User: The target is the ribosomal silencing factor RsfS from Actinomycetota: MTEPQSLQQSTLERSTQPVREGGGVDDPHALALAIAKVADDLKAQDIVILSVADAVGYADYFVLATGNTDRQTKAVHDNVLKTIKDDERIIPKRVEGVTEATWILMDYLDVVLHVFTPDARDFYRLDRLYGDVPRESFGTPS

The starting nanobody is: QVQLVETGGGLVQPGGSLRLSCTASGFISIFAFMTWYRQAPGKQRELVAVISLSRDYTNYTDSVRGRFTISRDNTKNMVYLQMNSLKPEDTAVYYCNVALSDSWGQGTQVTVSS

The two are predicted to dock like this:
Amino acid sequence: MTEPQSLQQSTLERSTQPVREGGGVDDPHALALAIAKVADDLKAQDIVILSVADAVGYADYFVLATGNTDRQTKAVHDNVLKTIKDDERIIPKRVEGVTEATWILMDYLDVVLHVFTPDARDFYRLDRLYGDVPRESFGTPS
Amino acid sequence: QVQLVETGGGLVQPGGSLRLSCTASGFISIFAFMTWYRQAPGKQRELVAVISLSRDYTNYTDSVRGRFTISRDNTKNMVYLQMNSLKPEDTAVYYCNVALSDSWGQGTQVTVSS
Repeated sequence: MTEPQSLQQSTLERSTQPVREGGGVDDPHALALAIAKVADDLKAQDIVILSVADAVGYADYFVLATGNTDRQTKAVHDNVLKTIKDDERIIPKRVEGVTEATWILMDYLDVVLHVFTPDARDFYRLDRLYGDVPRESFGTPS
Repeated sequence: QVQLVETGGGLVQPGGSLRLSCTASGFISIFAFMTWYRQAPGKQRELVAVISLSRDYTNYTDSVRGRFTISRDNTKNMVYLQMNSLKPEDTAVYYCNVALSDSWGQGTQVTVSS
């Protein structure tokens, strides 16, 4: 037997909580998975979560994703921004690259999302740059 | 806001060399790459070379690979582009920038002509 009113009240309580920039979240890996899920729902490819805490001092995870077009990278940006704000009450500290949209960076402090078009993914090669860190793939292989 | 100053351009004969310099000031994200671009008359600005600010990584567009070398001096906030074996097709205004930035300097003209 379901309790829809309890679920509705819990959802409403989260949606009315103050919005804040990221940093010091309870579970950075869960935030990385939530971001990766949004990218996957929009059919982004080659989604990888890099555990970078020991390689850099400013973040625990990078999420890398590929959108086949600049419109798809923008859609990932728009939907991550909305979903993470709605579900987690977190906004990014900074966002870069949305105008050209060949590489969009969304800095949630504990987690940084990088969304590339394929040519940009191959050119900057963040996967290789951090080839020595733990990683996990997310979503359906392309 | 990032401010960018490019220097080192000039007129050079084919086969010659030039070294471009880029000074960047203002906030620069530690995620960022410093990038050289070029724009020939009537063409779109194209990416030439990239260097990571945080790790040892460089890459080049195919047309300059093996002839151009990007490097940096973090103590001076300088990025350089050593251009060897210059060809007339390399004639352009050269710009440096932080990747993802929409702010541009005035660039420096490189002309390769006999």

Model: Every structure and outcome here is predicted by a model, not measured in an experiment.

User: Numbering sequentially along each chain, what does mutating the binder's Ser52 to Asn do?

Model: The variant is about as likely to bind, by the model, so the baseline stays. Both side chains only graze the target's Leu129 from CDR2, which suggests that this swap of small polar residues has little to disturb.

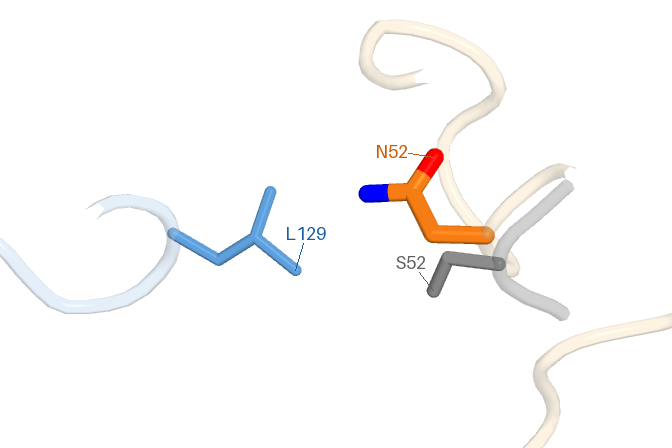
Ser52 to Asn beside target Leu129, with the old side chain gray, the new one orange and the target blue. The close-ups each come from a single predicted structure, whose polar contacts are dashed; the text follows the consensus of the predictions, so the two can differ.

User: What about Asn59 to Tyr?

Model: It is a far poorer predicted binder. In CDR2, Asn59 rests against the target's Phe123 and hydrogen-bonds to its backbone. The bulky tyrosine may be unable to do the same, though the model finds no reliable placement for this variant.

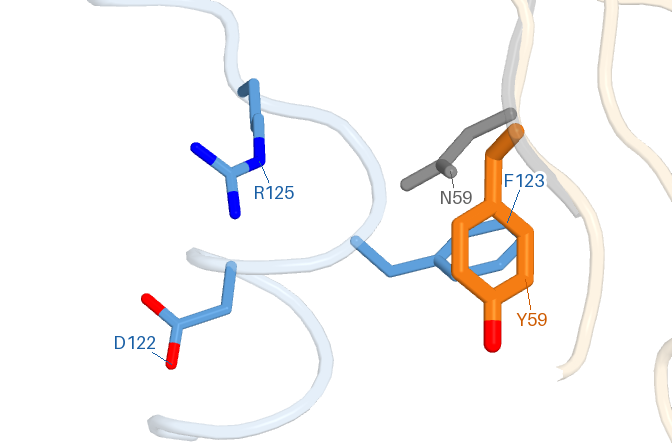
Asn59 to Tyr, overlaid on the earlier pose, near target Asp122, Phe123 and Arg125.

User: And Phe31 to Leu, in CDR1?

Model: This variant is more likely to bind, by the model, and becomes the baseline. Phenylalanine touches the target's Tyr58, Leu105, Asp107 and Val112, whereas leucine keeps only Leu105. Elsewhere, binder Thr35 gains a hydrogen bond to target Tyr124, and binder Arg45 a salt bridge to target Glu100. The smaller hydrophobic side chain may let the nanobody settle more comfortably.

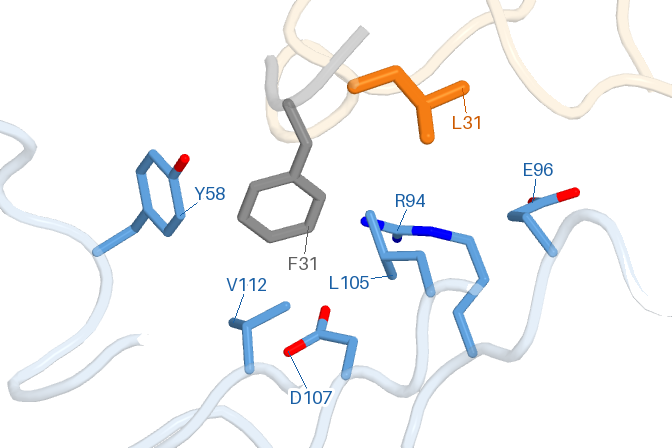
Phe31 to Leu among target residues including Tyr58, Leu105, Asp107 and Val112.

User: What happens with Ser52 to Leu and Asn59 to Trp together?

Model: The pair makes a much poorer predicted binder, with no dependable pose. In the baseline, Ser52 has no lasting contact, while Asn59 hydrogen-bonds to the backbone of target Phe123. A large ring at 59 is again suspect, but the two mutations cannot be separated here.

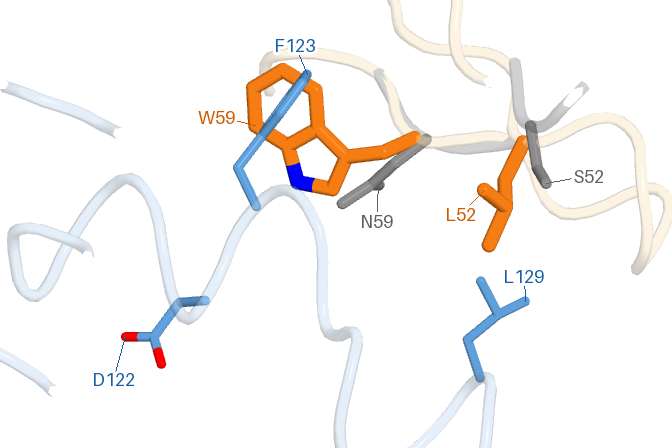
Ser52 to Leu and Asn59 to Trp, overlaid on the earlier pose, near target Asp122, Phe123 and Leu129.

User: How does Tyr57 to Val fare?

Model: By the model, it is less likely to bind. The CDR2 tyrosine lies against the target's Tyr124, Arg125 and Leu129 and hydrogen-bonds to the Phe123 backbone. Valine reaches only Leu129, the pose shifts, and binder Thr35 and Arg45 lose their polar links. Valine is probably too short to span this patch.

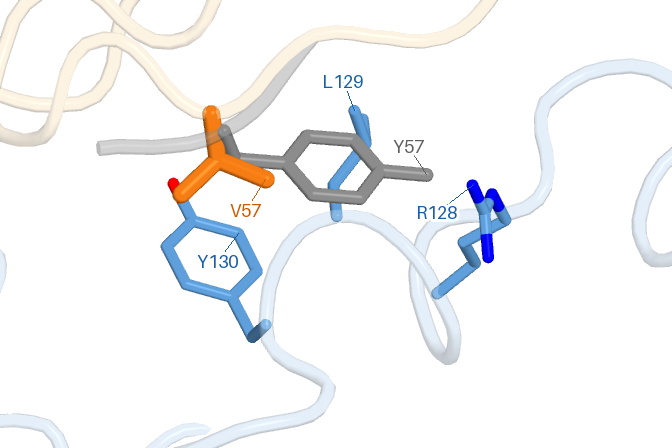
Tyr57 to Val, with the old binder overlaid on the new pose, near target Arg128, Leu129 and Tyr130.

User: What of Ile28 to Phe with Phe33 to Leu, both in CDR1?

Model: The result is a better predicted binder, and both mutations join the baseline. Phe28 meets the target's Arg94, where isoleucine has no stable contact; aromatic rings often lie well against arginine. Leu33 keeps target Trp103 but gives up Tyr124 and Leu126. The backbone of binder Ile30 gains a hydrogen bond to target Tyr58, and framework Leu47 reaches target Tyr124, though binder Arg45 loses its salt bridge. Either mutation, or both, could account for the gain.

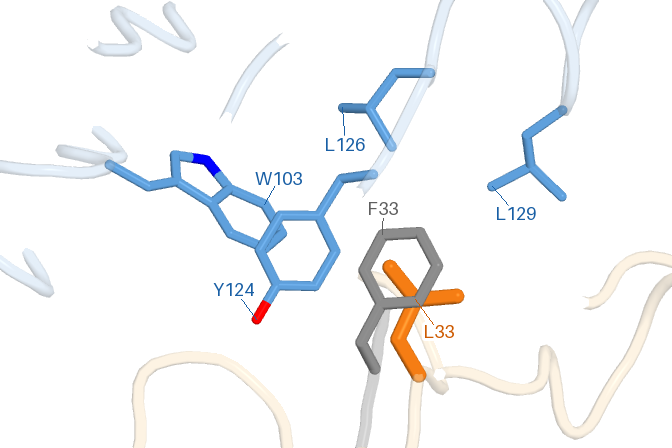
Phe33 to Leu beside target Trp103, Tyr124, Leu126 and Leu129.

User: In CDR3, what does Leu100 to Ser do?

Model: It leaves the nanobody far less likely to bind, by the model. Leucine nestles against the target's Glu96, Trp103 and Leu105. Serine keeps Trp103 and adds a hydrogen bond between its backbone and that of target Gly97. Binder Phe27 and Asp102 gain contacts, but binder Arg55 loses its hold on target Leu129 and Tyr130. The additions apparently cannot replace leucine's hydrophobic cover of the target's strands.

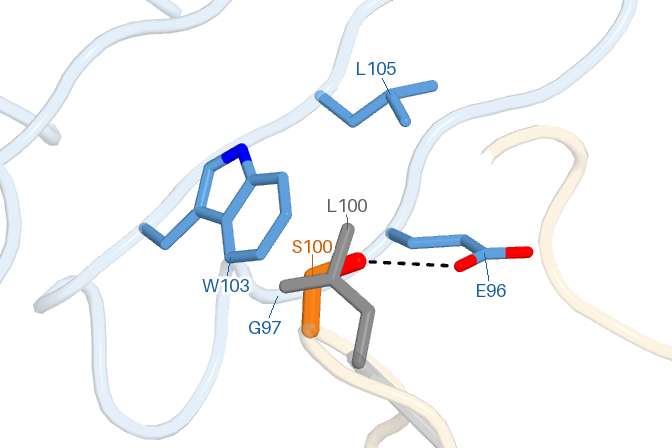
Leu100 to Ser beside target Glu96, Gly97, Trp103 and Leu105.

User: And Tyr57 to Phe?

Model: This is a better predicted binder and the new baseline. In the preceding baseline, tyrosine hydrogen-bonds to the backbone of target Tyr124 and touches Arg128 and Leu129. Phenylalanine gives up that bond but lies against the target's Tyr124, Arg125, Arg128 and Leu129. Taken with the valine result, this suggests that the ring matters more than the hydroxyl.

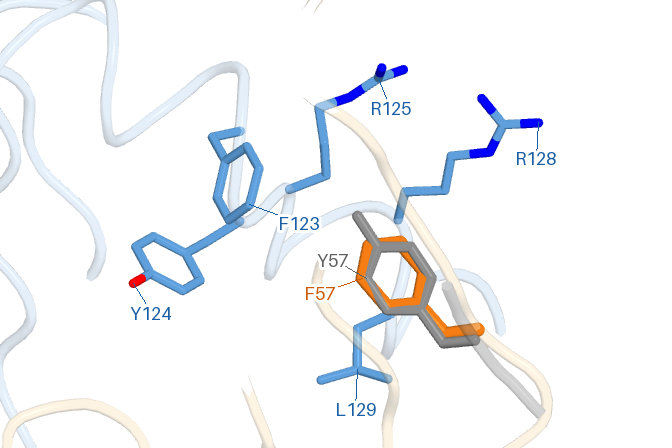
Tyr57 to Phe among target Phe123, Tyr124, Arg125, Arg128 and Leu129.

User: What comes of Leu31 to Ile plus Asn59 to Gln?

Model: The variant is much less likely to bind, by the model. Leu31 by now touches the target's Phe62, Trp103, His114 and Leu126, and isoleucine loses Leu126. Glutamine touches target Phe123 but lacks asparagine's hydrogen bonds to the Asp122 and Phe123 backbone. Binder Thr35 also loses contact with Phe123. Altered branching or extra length may spoil a close fit, though neither mutation is isolated.

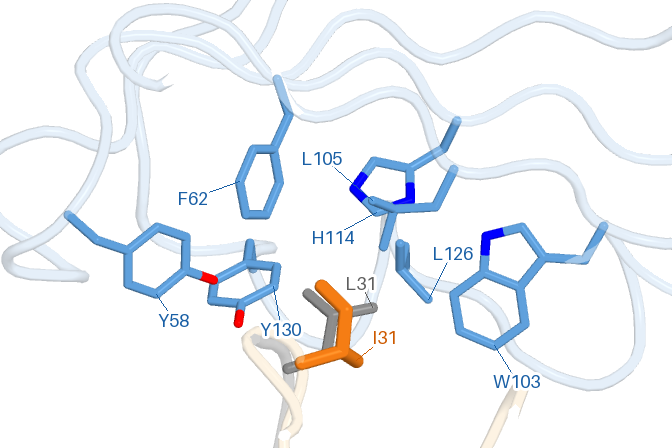
Leu31 to Ile among target residues including Phe62, Trp103, His114 and Leu126.

User: How about Ser52 to Asp with Arg55 to Tyr?

Model: Together they give a far poorer predicted binder that the model cannot place with confidence. Ser52 only brushes target Leu129. Arg55, also in CDR2, lies along the target's Leu129 and Tyr130, hydrogen-bonds to the Leu129 backbone and forms a salt bridge with Asp132. Removing a positive charge and adding a negative one plausibly suits that acidic loop badly.

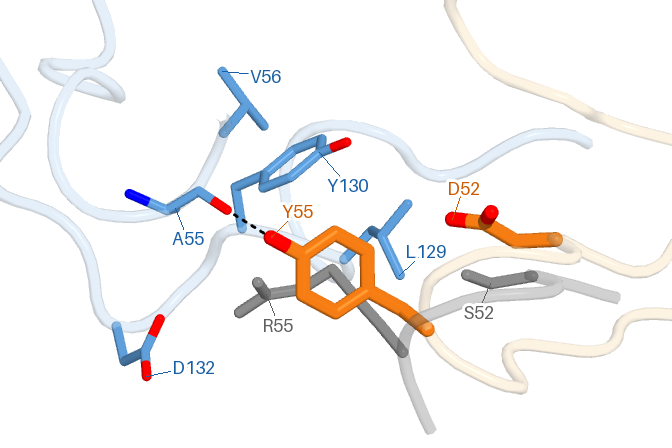
Ser52 to Asp and Arg55 to Tyr near target Ala55, Val56, Leu129, Tyr130 and Asp132.

User: And Leu31 to Trp with Phe57 to Ile?

Model: By the model, this variant is far less likely to bind, and its pose is uncertain. Tryptophan may crowd the space leucine fills by target Phe62 and Trp103, while isoleucine lacks the ring that reaches from target Tyr124 to Leu129. Either could be responsible.

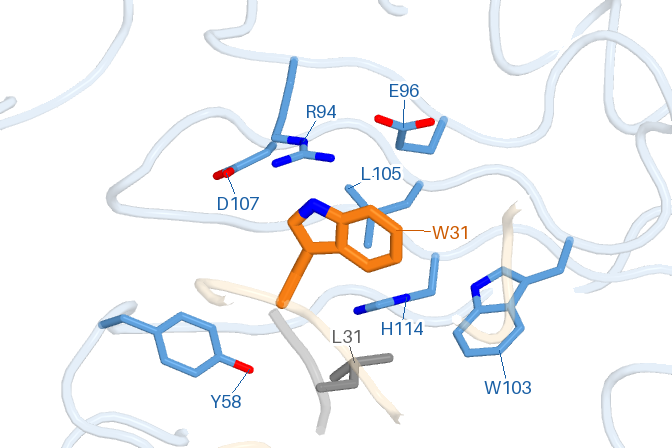
Leu31 to Trp near target residues including Tyr58, Trp103, Leu105 and His114.

User: What does Ala99 to Asn do?

Model: It yields a poorer predicted binder. Both residues touch the target's Trp103 from CDR3, so the contacts do not explain the drop. A larger, polar side chain may be less welcome beside that ring.

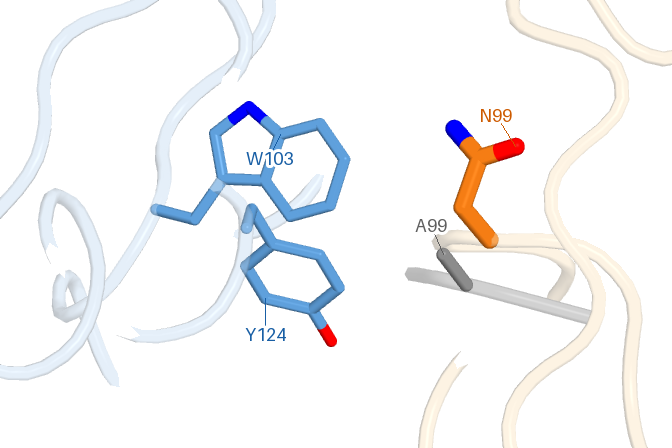
Ala99 to Asn beside target Trp103 and Tyr124.

User: What if Ser52 to Asp is paired with Leu100 to Ser?

Model: That variant is much less likely to bind, by the model. Asp52 only skims the target's Leu129 and Tyr130. Ser100 loses target Leu105, although it and binder Asp102 hydrogen-bond to the target's Gly97 backbone. Binder Thr35, Phe57 and Asn59 also shed contacts. The earlier serine variant points to position 100, without clearing the aspartate.

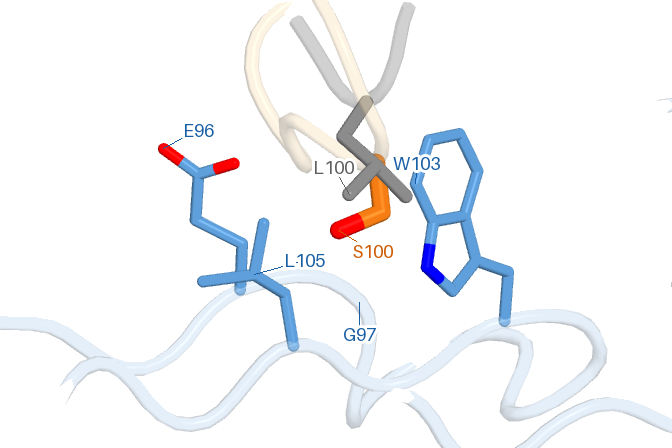
Leu100 to Ser in the paired variant, near target Glu96, Gly97, Trp103 and Leu105.

User: And Leu100 to Ser alone on this baseline?

Model: It is again a far poorer predicted binder, so the drop does not require Asp52. Serine hydrogen-bonds to the target's Glu96 and Gly97 but loses Leu105, and binder Arg55 lets go of target Leu129. Every Ser100 variant loses that Leu105 contact, which supports a need for hydrophobic bulk here.

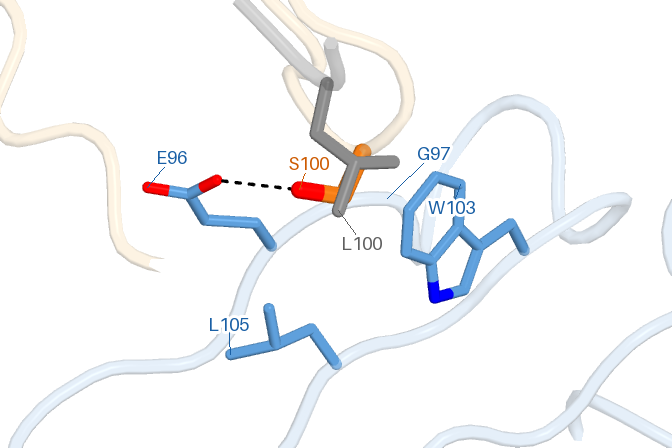
Leu100 to Ser alone, near target Glu96, Gly97, Trp103 and Leu105.

User: What about Ser54 to Ile, in CDR2?

Model: The model rates it less likely to bind. Neither residue makes a consistent contact with the target, so the contacts offer no explanation. Serine may simply suit the loop's shape better.

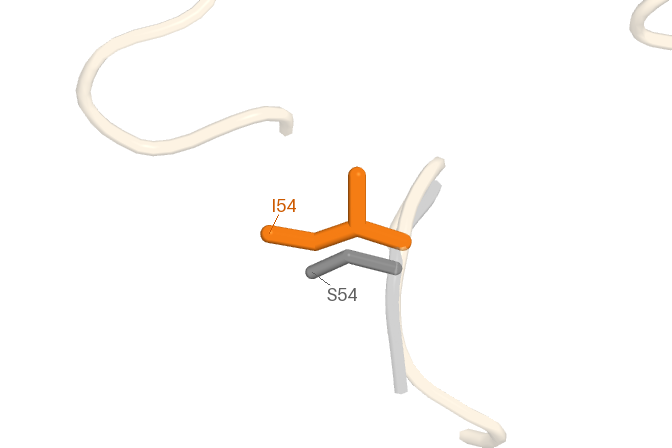
Ser54 to Ile, with no target residue close enough to be drawn.

User: How does Arg55 to Tyr do by itself?

Model: It is a much poorer predicted binder. Tyrosine still touches the target's Leu129 and Tyr130 and finds a hydrogen bond to the backbone of target Ala55. However, the salt bridge to Asp132 and the bond to the Leu129 backbone disappear, suggesting that arginine's charged tip supplies something packing alone cannot.

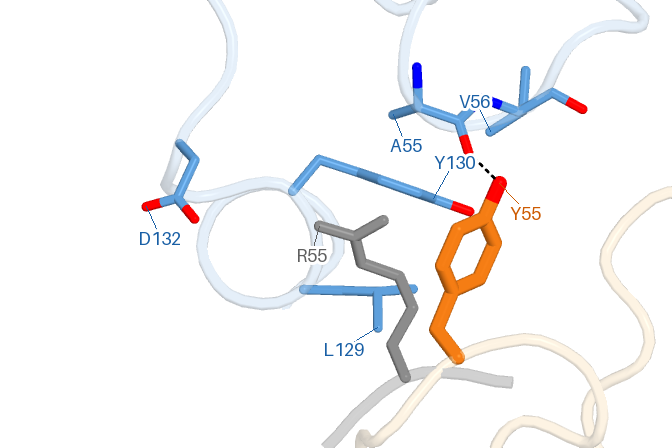
Arg55 to Tyr near target Ala55, Val56, Leu129, Tyr130 and Asp132.

User: Which design is best overall?

Model: The baseline carrying Ile28 to Phe, Phe31 to Leu, Phe33 to Leu and Tyr57 to Phe. It is a far better predicted binder than the starting nanobody, with a confidently modelled interface.

Its sequence is: QVQLVETGGGLVQPGGSLRLSCTASGFFSILALMTWYRQAPGKQRELVAVISLSRDFTNYTDSVRGRFTISRDNTKNMVYLQMNSLKPEDTAVYYCNVALSDSWGQGTQVTVSS

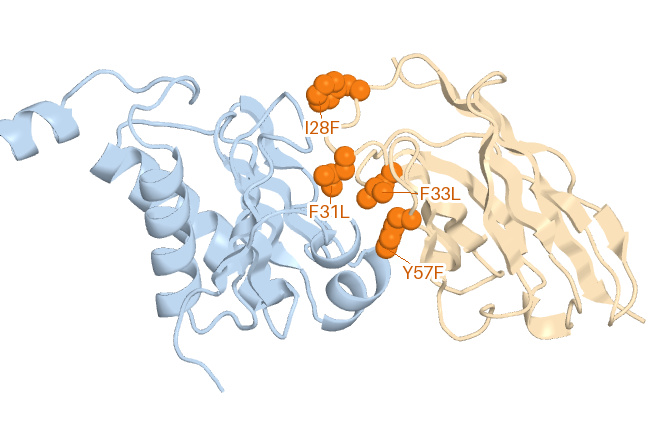
The whole final complex, with the target pale blue, the binder pale orange and the mutated side chains as orange spheres.

User: What does this target want from a binder?

Model: The predictions favor hydrophobic side chains of modest size over the target's strands. Binder Ile30, Leu31, Ala99 and Leu100 cover the surface around target Trp103 and Leu105, with binder Phe28 alongside at target Arg94.

Along the target's stretch from Asp122 to Asp132, they favor a phenyl ring at binder position 57, asparagine at 59 for hydrogen bonds to the backbone, and arginine at 55 for the salt bridge. Binder Thr35, Leu47 and Val50 add contacts around target Phe123.

They disfavor serine at binder position 100, asparagine at 99, isoleucine at 54, a short branched residue at 57, a bulky ring at 59 and loss of the charge at 55. Above all, they suggest keeping well-fitted hydrophobic contacts rather than trading them for extra hydrogen bonds.